# Designing a minibinder for SixA, swap by swap

The starting design is a 69-residue minibinder that rests two helices and a tail against its target, the phosphohistidine phosphatase SixA from a Clostridiaceae bacterium. All structures and binding outcomes here are computer predictions, not measurements.

Target sequence: MNIILVRHAKAEQSFSKPDIQRDLNPNGKKDIRKKAQRLTEKLEKENKLYCFSSSANRARQTAEIIIEELEQQSFQIEKIEDLGIYHGDFTLVENELYNFENNDTLLIVGHQPTLSFWAREWSDNYISFSTGDMACFKILSESPLKAEFLWKIE

Starting binder: MLEEYFPDAAAYERFLEEVDYLLSQLREAREELKASGGKDEEIARRVRMLEDMLIFTIEYALSNDYRDV

Folding the sequences together gives this model.
Amino acid sequence: MNIILVRHAKAEQSFSKPDIQRDLNPNGKKDIRKKAQRLTEKLEKENKLYCFSSSANRARQTAEIIIEELEQQSFQIEKIEDLGIYHGDFTLVENELYNFENNDTLLIVGHQPTLSFWAREWSDNYISFSTGDMACFKILSESPLKAEFLWKIE
Amino acid sequence: MLEEYFPDAAAYERFLEEVDYLLSQLREAREELKASGGKDEEIARRVRMLEDMLIFTIEYALSNDYRDV
Repeated sequence: MNIILVRHAKAEQSFSKPDIQRDLNPNGKKDIRKKAQRLTEKLEKENKLYCFSSSANRARQTAEIIIEELEQQSFQIEKIEDLGIYHGDFTLVENELYNFENNDTLLIVGHQPTLSFWAREWSDNYISFSTGDMACFKILSESPLKAEFLWKIE
Repeated sequence: MLEEYFPDAAAYERFLEEVDYLLSQLREAREELKASGGKDEEIARRVRMLEDMLIFTIEYALSNDYRDV
């Protein structure tokens, strides 16, 4: 089973709305669409795909673009929104891992610094994420969660 | 001043909100651990995780690479 950590794409710098409501900017949308196309080259269609997303608009919109690109390539992917990811609490995701099969792939669209924190906790690797970056890990054990870093799309 | 490590005031405010959230979660978890008599391993692990996340968040901010860009 694989986990792919995704930092949401570049968002607007608006101060006039709550942070959770900031939207992707046009360059962020363009960038993540290109990265999602590269992602399709690394995935196998036989595997079930699941996308956990922070409830922040910028993360949800990032996930939607990724899902659109994957569906255009005939991947089947289920989206799950998880507010805990916005605050960096991945325990809901960790507690769900036993419900997935060995060939499943989980995408998690979240935020820095928590993506780097959890990547280190799982794999002992420090991985820096710019907006739109994706990092893939192979799950080695589930309790505790341990993983091996495989590749990065940047 | 800590604010100087951030690209703008909005990034600093978002950092402060994240720290406030982690502190509130940490206080709640510490109260639960105390109520258990300090014996609940799962609550103790959560306390340590929240402490580590808080430390990591502050260290990340010092690199001028904060969350919202």

Binder helix 2 lays M49, M53, F56, T57 and Y60 along a largely nonpolar patch around target P113, F117 and W118, while its R46 pairs with target D89. On helix 1, A10 meets target F15, R14 pairs with target D19, and Y21 leans on target H87. In the tail, R67 and D68 reach target R7 and R22.

Each variant is made from the template, meaning the best design so far. Swaps always refer to binder residues.

## 1. A10M and D52R

Problem: What happens with A10M in helix 1 and D52R in helix 2?

Solution: Predicted affinity increases, and both swaps enter the template. R52 keeps the aspartate's contact with target F117 and adds a salt bridge to target E121. M10 touches target F15 as alanine did, and binder D65 gains a hydrogen bond to target Y126. The new charge pair is a plausible cause, though neither swap is tested alone.

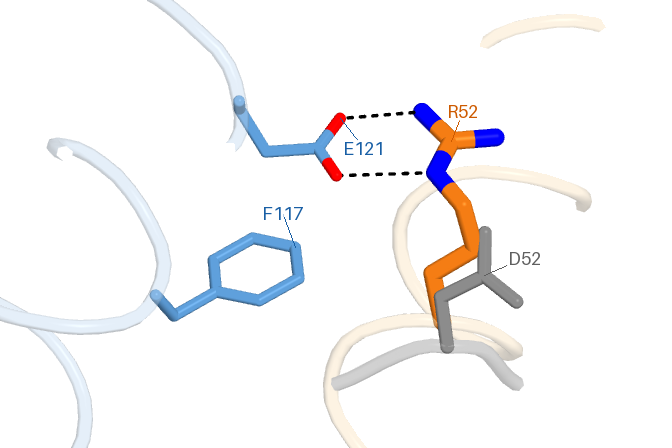
D52R beside target F117 and E121, with the old side chain gray, the new one orange and target residues blue. Dashes in these pictures mark polar contacts in a single prediction; the text goes by what most predictions agree on, which may be fewer bonds.

## 2. R14Q

Problem: How does the neutralizing swap R14Q in helix 1 fare?

Solution: The variant is expected to be a weaker binder. Glutamine removes a positive charge near target R22, which it only grazes, but gives up the salt bridge to target D19. That aspartate now has the acidic binder E17 nearby, and binder D68 loses its backbone hydrogen bond to target R7. These costs seem to outweigh the relieved repulsion.

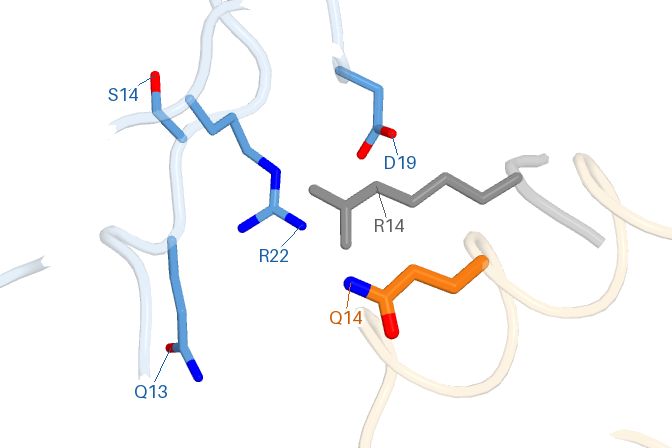
R14Q with target Q13, S14, D19 and R22.

## 3. R52H and F56W

Problem: What do R52H and F56W do together in helix 2?

Solution: Predicted affinity decreases sharply. In the template, R52 pairs with target E121, and F56 nestles among target P113, S116, F117, R120 and Y126. The variant cannot be placed reliably, so its contacts are unknown. Mostly neutral histidine may forfeit the salt bridge, and tryptophan may be too bulky.

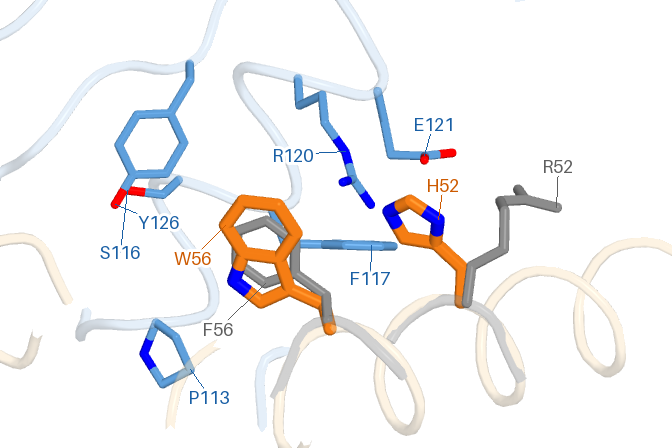
F56W and R52H overlaid on the template's pose, near target P113, F117, R120 and E121.

## 4. M49F and F56L

Problem: Helix 2 gains one ring and loses another with M49F and F56L. What follows?

Solution: A much weaker binder is expected. No dependable binding arrangement emerges. Rigid phenylalanine may fit poorly where flexible M49 lay against target W118, and leucine lacks the flat face that F56 offered to the site around target F117.

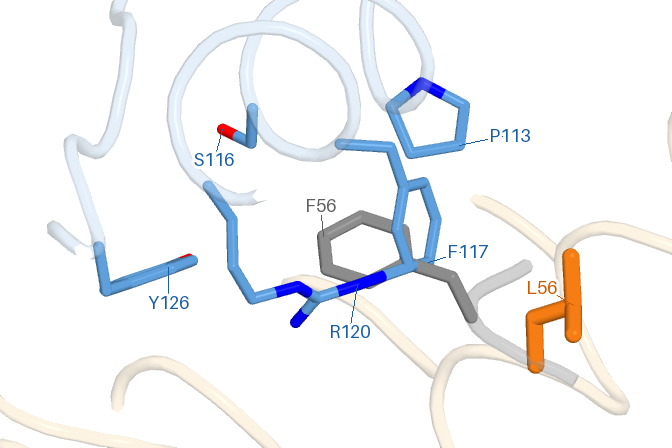
F56L among target P113, S116, F117, R120 and Y126.

## 5. R14H and F56Y

Problem: What comes of one swap in each helix, R14H and F56Y?

Solution: Predicted affinity falls steeply. H14 hydrogen-bonds to target D19 in place of the salt bridge. Y56 keeps most of phenylalanine's neighbors but loses target Y126, as does binder D65. New contacts from binder D8 and V69 evidently do not compensate. The added hydroxyl may disturb the site's edge, although the lost charge could also matter.

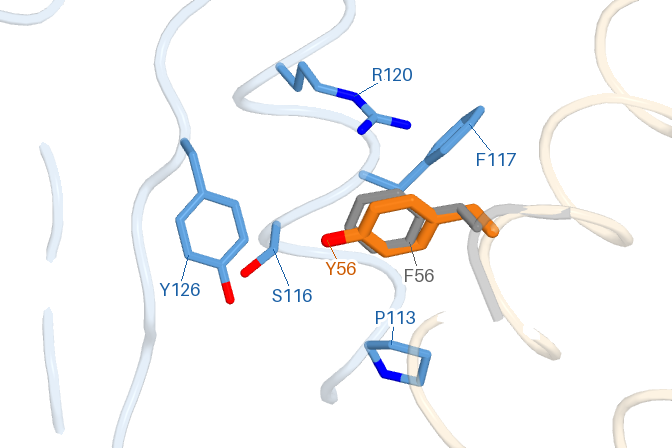
F56Y with target P113, S116, F117, R120 and Y126.

## 6. M10E and R46A

Problem: M10E in helix 1 and R46A in helix 2 make the binder more negative. How does it respond?

Solution: It is expected to bind far more weakly, and its position on the target becomes uncertain. Glutamate puts a charge where M10 touched the nonpolar ring of target F15, and alanine cannot replace the salt bridge from R46 to target D89. Either could be responsible.

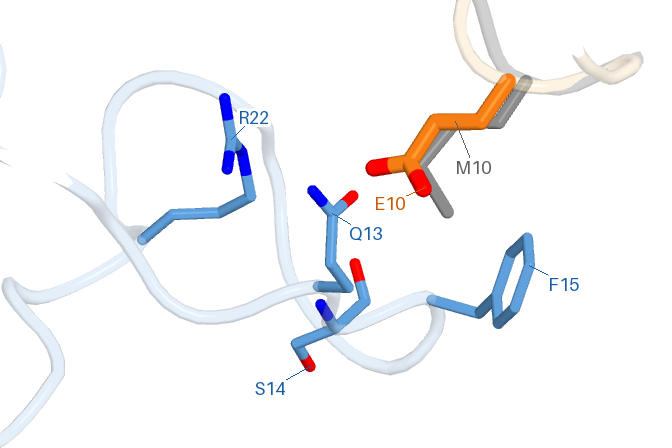
M10E overlaid on the template's pose, beside target Q13, S14, F15 and R22.

## 7. E18V and F56E

Problem: What if an acid moves from helix 1 to helix 2, through E18V and F56E?

Solution: Predicted affinity decreases greatly, with no trustworthy pose. Binder E18 only brushed target P113 and T114, whereas F56 was closely surrounded. Burying a charge between target P113 and F117 is probably the larger cost, though the pair leaves that unproven.

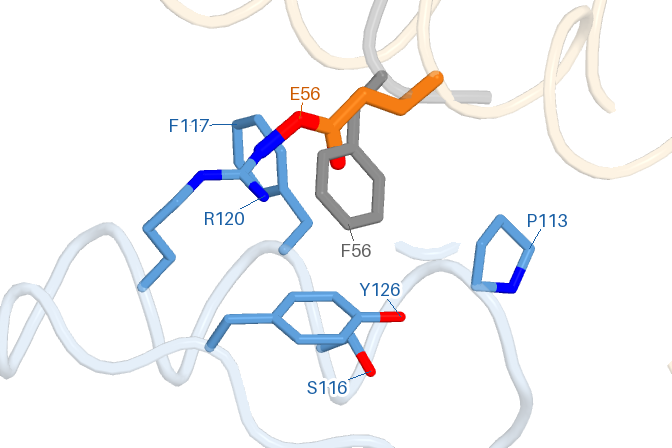
F56E amid target P113, S116, F117, R120 and Y126.

## 8. R46L and M53V

Problem: How does helix 2 take two branched, nonpolar residues, R46L and M53V?

Solution: This variant is expected to be a much weaker binder. It finds no clear seat on the target. Leucine cannot pair with target D89 as arginine did. Valine, which favors helices less than methionine, may also be too short to reach target G88 and F117.

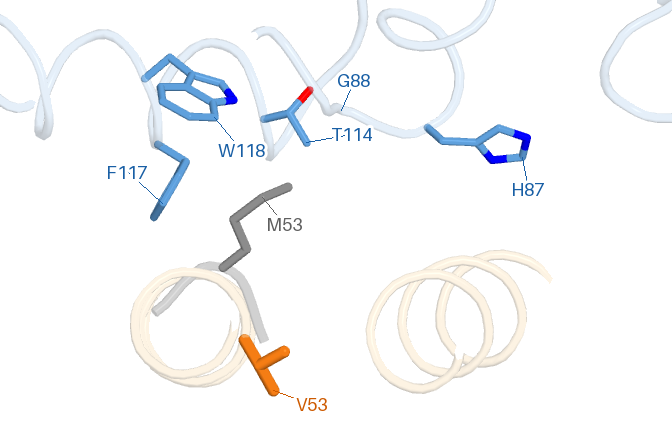
M53V overlaid on the template's pose, near target G88, T114, F117 and W118.

## 9. F56M

Problem: What does F56M do on its own in helix 2?

Solution: Predicted affinity drops a long way, and the complex cannot be modelled with confidence. This time the loss belongs to position 56 alone. Methionine is also hydrophobic, so the site between target P113, F117 and Y126 appears to need the shape of a phenyl ring as well.

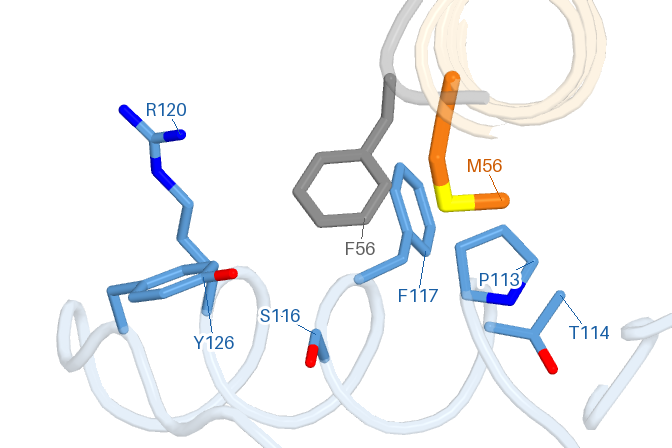
F56M with target P113, T114, S116, F117, R120 and Y126.

## 10. M53Q

Problem: M53Q puts a polar side chain of similar length into helix 2. What is the effect?

Solution: A stronger binder is expected, and Q53 joins the template. Methionine simply rested against target G88 and F117. Glutamine keeps the F117 contact and hydrogen-bonds to the G88 backbone, while binder Y21 gains packing and a hydrogen bond with target D89. Satisfying a backbone group beside the nonpolar patch likely explains the gain.

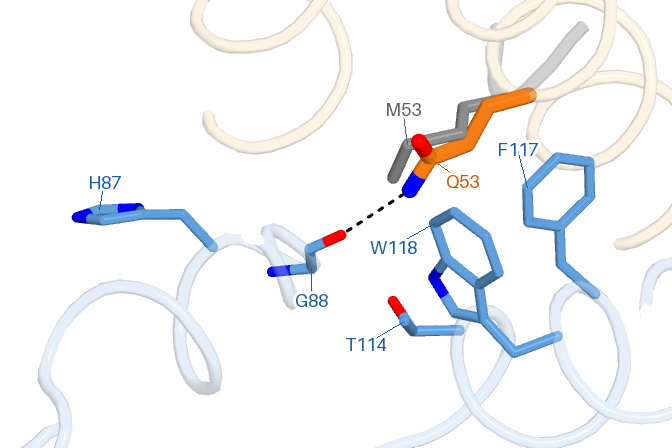
M53Q beside target H87, G88, T114, F117 and W118.

## 11. Q53L and Y60S

Problem: Where do Q53L and Y60S, both in helix 2, lead?

Solution: Predicted affinity decreases. L53 touches target T114 and F117, but its side chain cannot hydrogen-bond to target G88, and binder Y21 lets go of target D89. S60 still meets target P113, with less surface to offer than tyrosine. Both swaps may contribute.

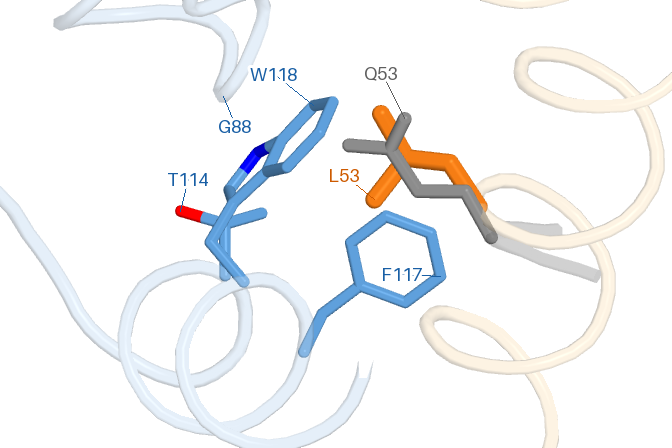
Q53L near target G88, T114, F117 and W118.

## 12. Y21H and D65R

Problem: What results from Y21H in helix 1 and the charge reversal D65R in the tail?

Solution: The variant is expected to be a stronger binder and becomes the template. H21 stays against target H87 but loses tyrosine's hold on target D89. R65 lies against target Y126, where aspartate made a hydrogen bond. Binder R14 gains a hydrogen bond to the backbone of target Y86, yet these mixed changes do not clearly explain the improvement.

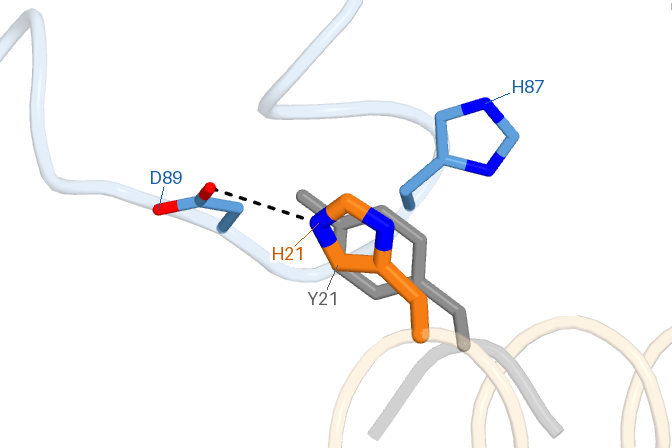
Y21H with target H87 and D89.

## 13. Y60A and Y66D

Problem: What happens when Y60A in helix 2 and Y66D in the tail replace two tyrosines?

Solution: Predicted affinity is far lower, and no convincing pose remains. Both rings covered target P113, with Y60 also reaching target Q112. A methyl group and a small acid probably leave the proline poorly covered.

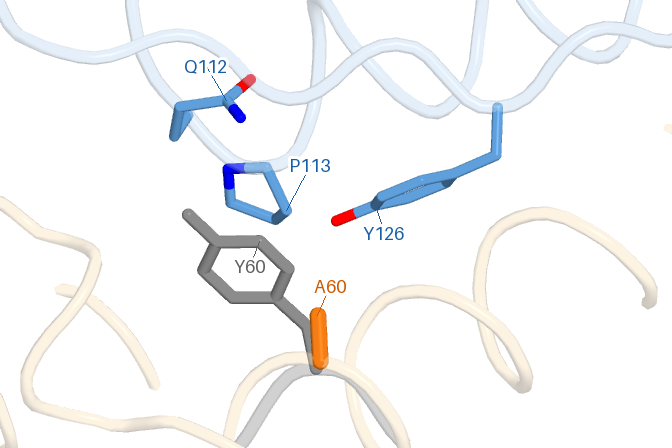
Y60A overlaid on the template's pose, by target Q112, P113 and Y126.

## 14. D8N and H21Y

Problem: How does D8N, in the loop before helix 1, fare alongside the reversal H21Y?

Solution: Predicted affinity increases, and both swaps are kept. Y21 retains target H87 and recovers its packing and hydrogen bond with target D89. Whereas D8 rested on target F15, N8 only skims target Q13. Binder M10 now meets target R22, and the tail backbone at R67 and D68 hydrogen-bonds to target R7. Position 21 has changed in both directions with a partner swap, so its own contribution is unresolved.

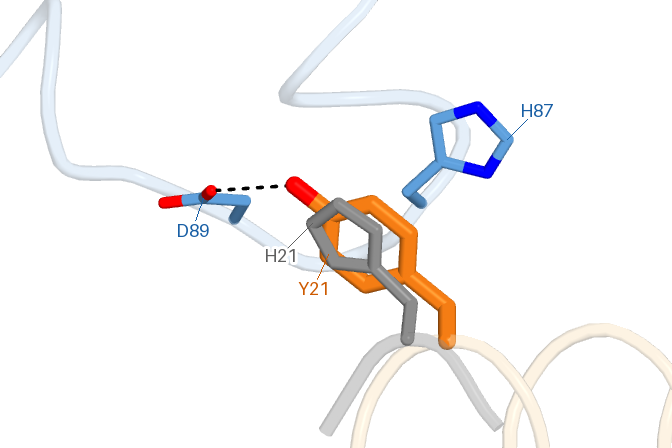
H21Y with target H87 and D89.

## 15. F56Y and Y60Q

Problem: What do F56Y and Y60Q bring to helix 2?

Solution: The expected result is a far weaker binder, with no settled placement. Glutamine removes the ring that lay on target Q112 and P113, while tyrosine adds a hydroxyl to the snug site around binder F56. This echoes variant 5, although F56Y is isolated in neither.

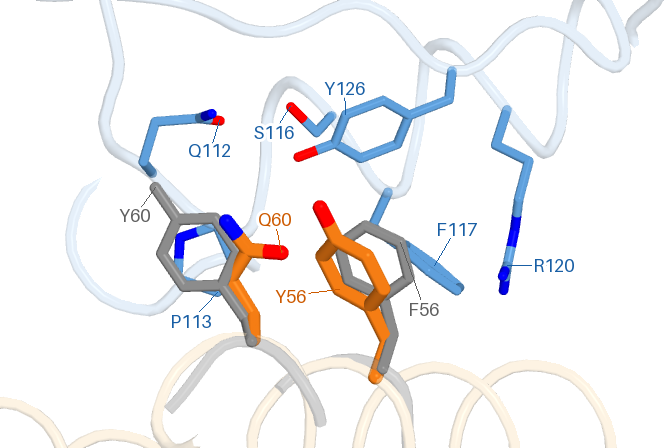
F56Y and Y60Q overlaid on the template's pose, near target Q112, P113, F117 and Y126.

## 16. M10T and R65E

Problem: How do M10T in helix 1 and R65E in the tail affect binding?

Solution: Predicted affinity decreases. T10 contacts target F15, whereas M10 lay on target R22. R65 hydrogen-bonds to target Y126 in this template, but E65 finds no lasting partner, and binder R67 loses its backbone bond to target R7. A looser tail may be part of the cause.

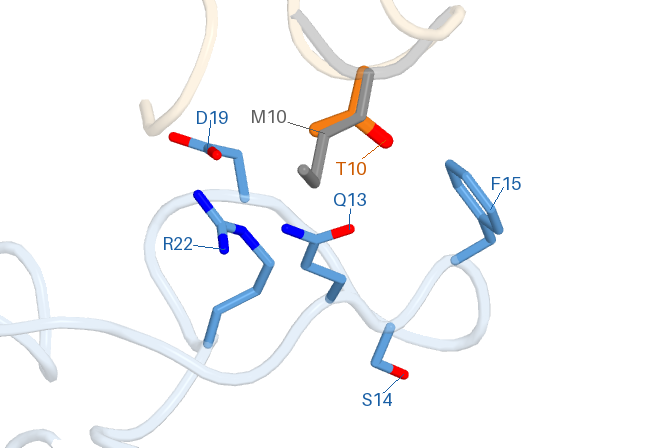
M10T beside target Q13, S14, F15, D19 and R22.

## 17. E18D and V69S

Problem: What follows from E18D in helix 1 and V69S at the binder's C-terminus?

Solution: The variant is expected to bind much more weakly. The backbone of V69 hydrogen-bonded to target H8, R22 and R58, whereas S69 holds nothing consistently. The binder shifts, D18 settles on target P113, which glutamate only grazed, and binder R14 and R67 lose target Y86 and R7, respectively. Serine has the same backbone atoms as valine, so the effect on the tail is presumably indirect.

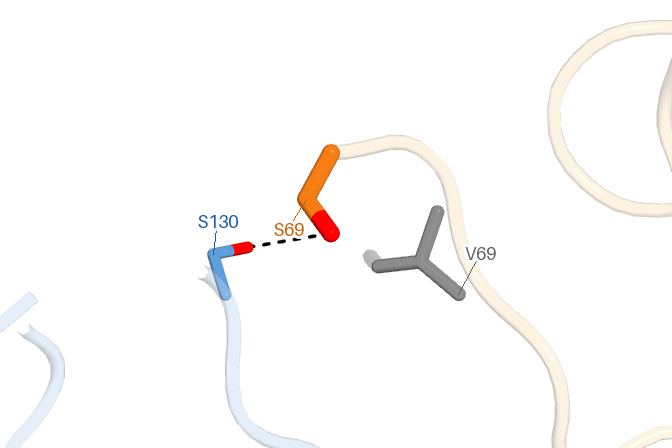
V69S near target S130, with the template overlaid on the variant's pose.

## 18. R14E

Problem: What does the lone charge reversal R14E do in helix 1?

Solution: Predicted affinity decreases sharply. R14 sat near the like-charged target R58, but it also lay against target Y86 and hydrogen-bonded to its backbone. E14 instead forms a salt bridge with target R7 in a shifted pose. Binder M10 loses target R22, and binder Y21 trades its H87 packing and D89 hydrogen bond on the target for a bond to the Y86 backbone. The new contacts apparently cannot repay the rearrangement.

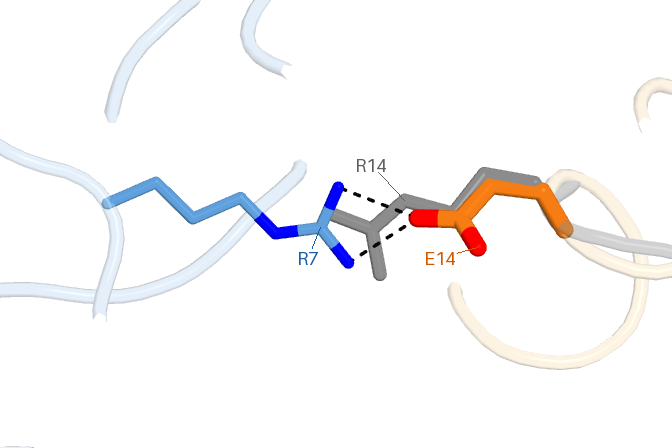
R14E near target R7, with the template overlaid on the variant's pose.

## What SixA wants from a binder

The best design is variant 14, which carries D8N, A10M, D52R, M53Q and D65R. It is expected to be a far stronger binder than the start, and its interface is modelled with confidence.

Final binder: MLEEYFPNAMAYERFLEEVDYLLSQLREAREELKASGGKDEEIARRVRMLERQLIFTIEYALSNRYRDV

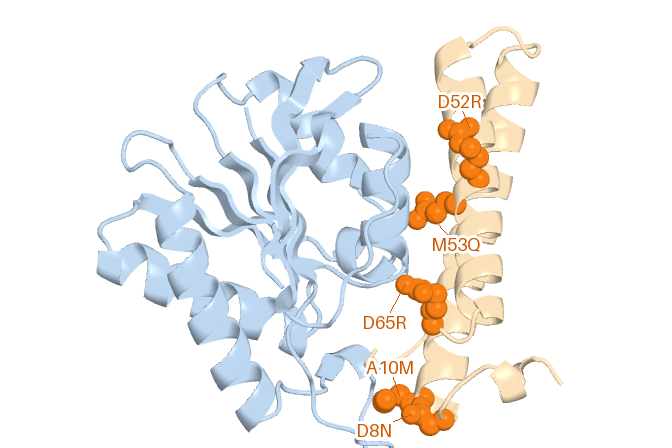
The final complex, with the target pale blue, the binder pale orange and side chains that differ from the start as orange spheres.

The predictions favor a helix that covers target P113 and F117, centered on phenylalanine at binder position 56. Every variant replacing it fares far worse, though only methionine is tried alone. Binder M49, T57, Y60 and Y66 complete this packing.

Around that core, they favor well-placed polar groups: glutamine at 53 for the backbone of target G88, and arginine at 14, which ends up at target Y86. Single swaps support both. Paired swaps give softer support to arginine at 52 for target E121, arginine at 65 for target Y126, and methionine at 10. The best design also keeps tyrosine at 21 against target H87 and D89, and anchors the backbone of tail residues 67 to 69 on target R7, H8, R22 and R58.

The predictions argue against shrinking or charging the aromatic core, loosening the tail, and removing an arginine merely because a like charge lies nearby.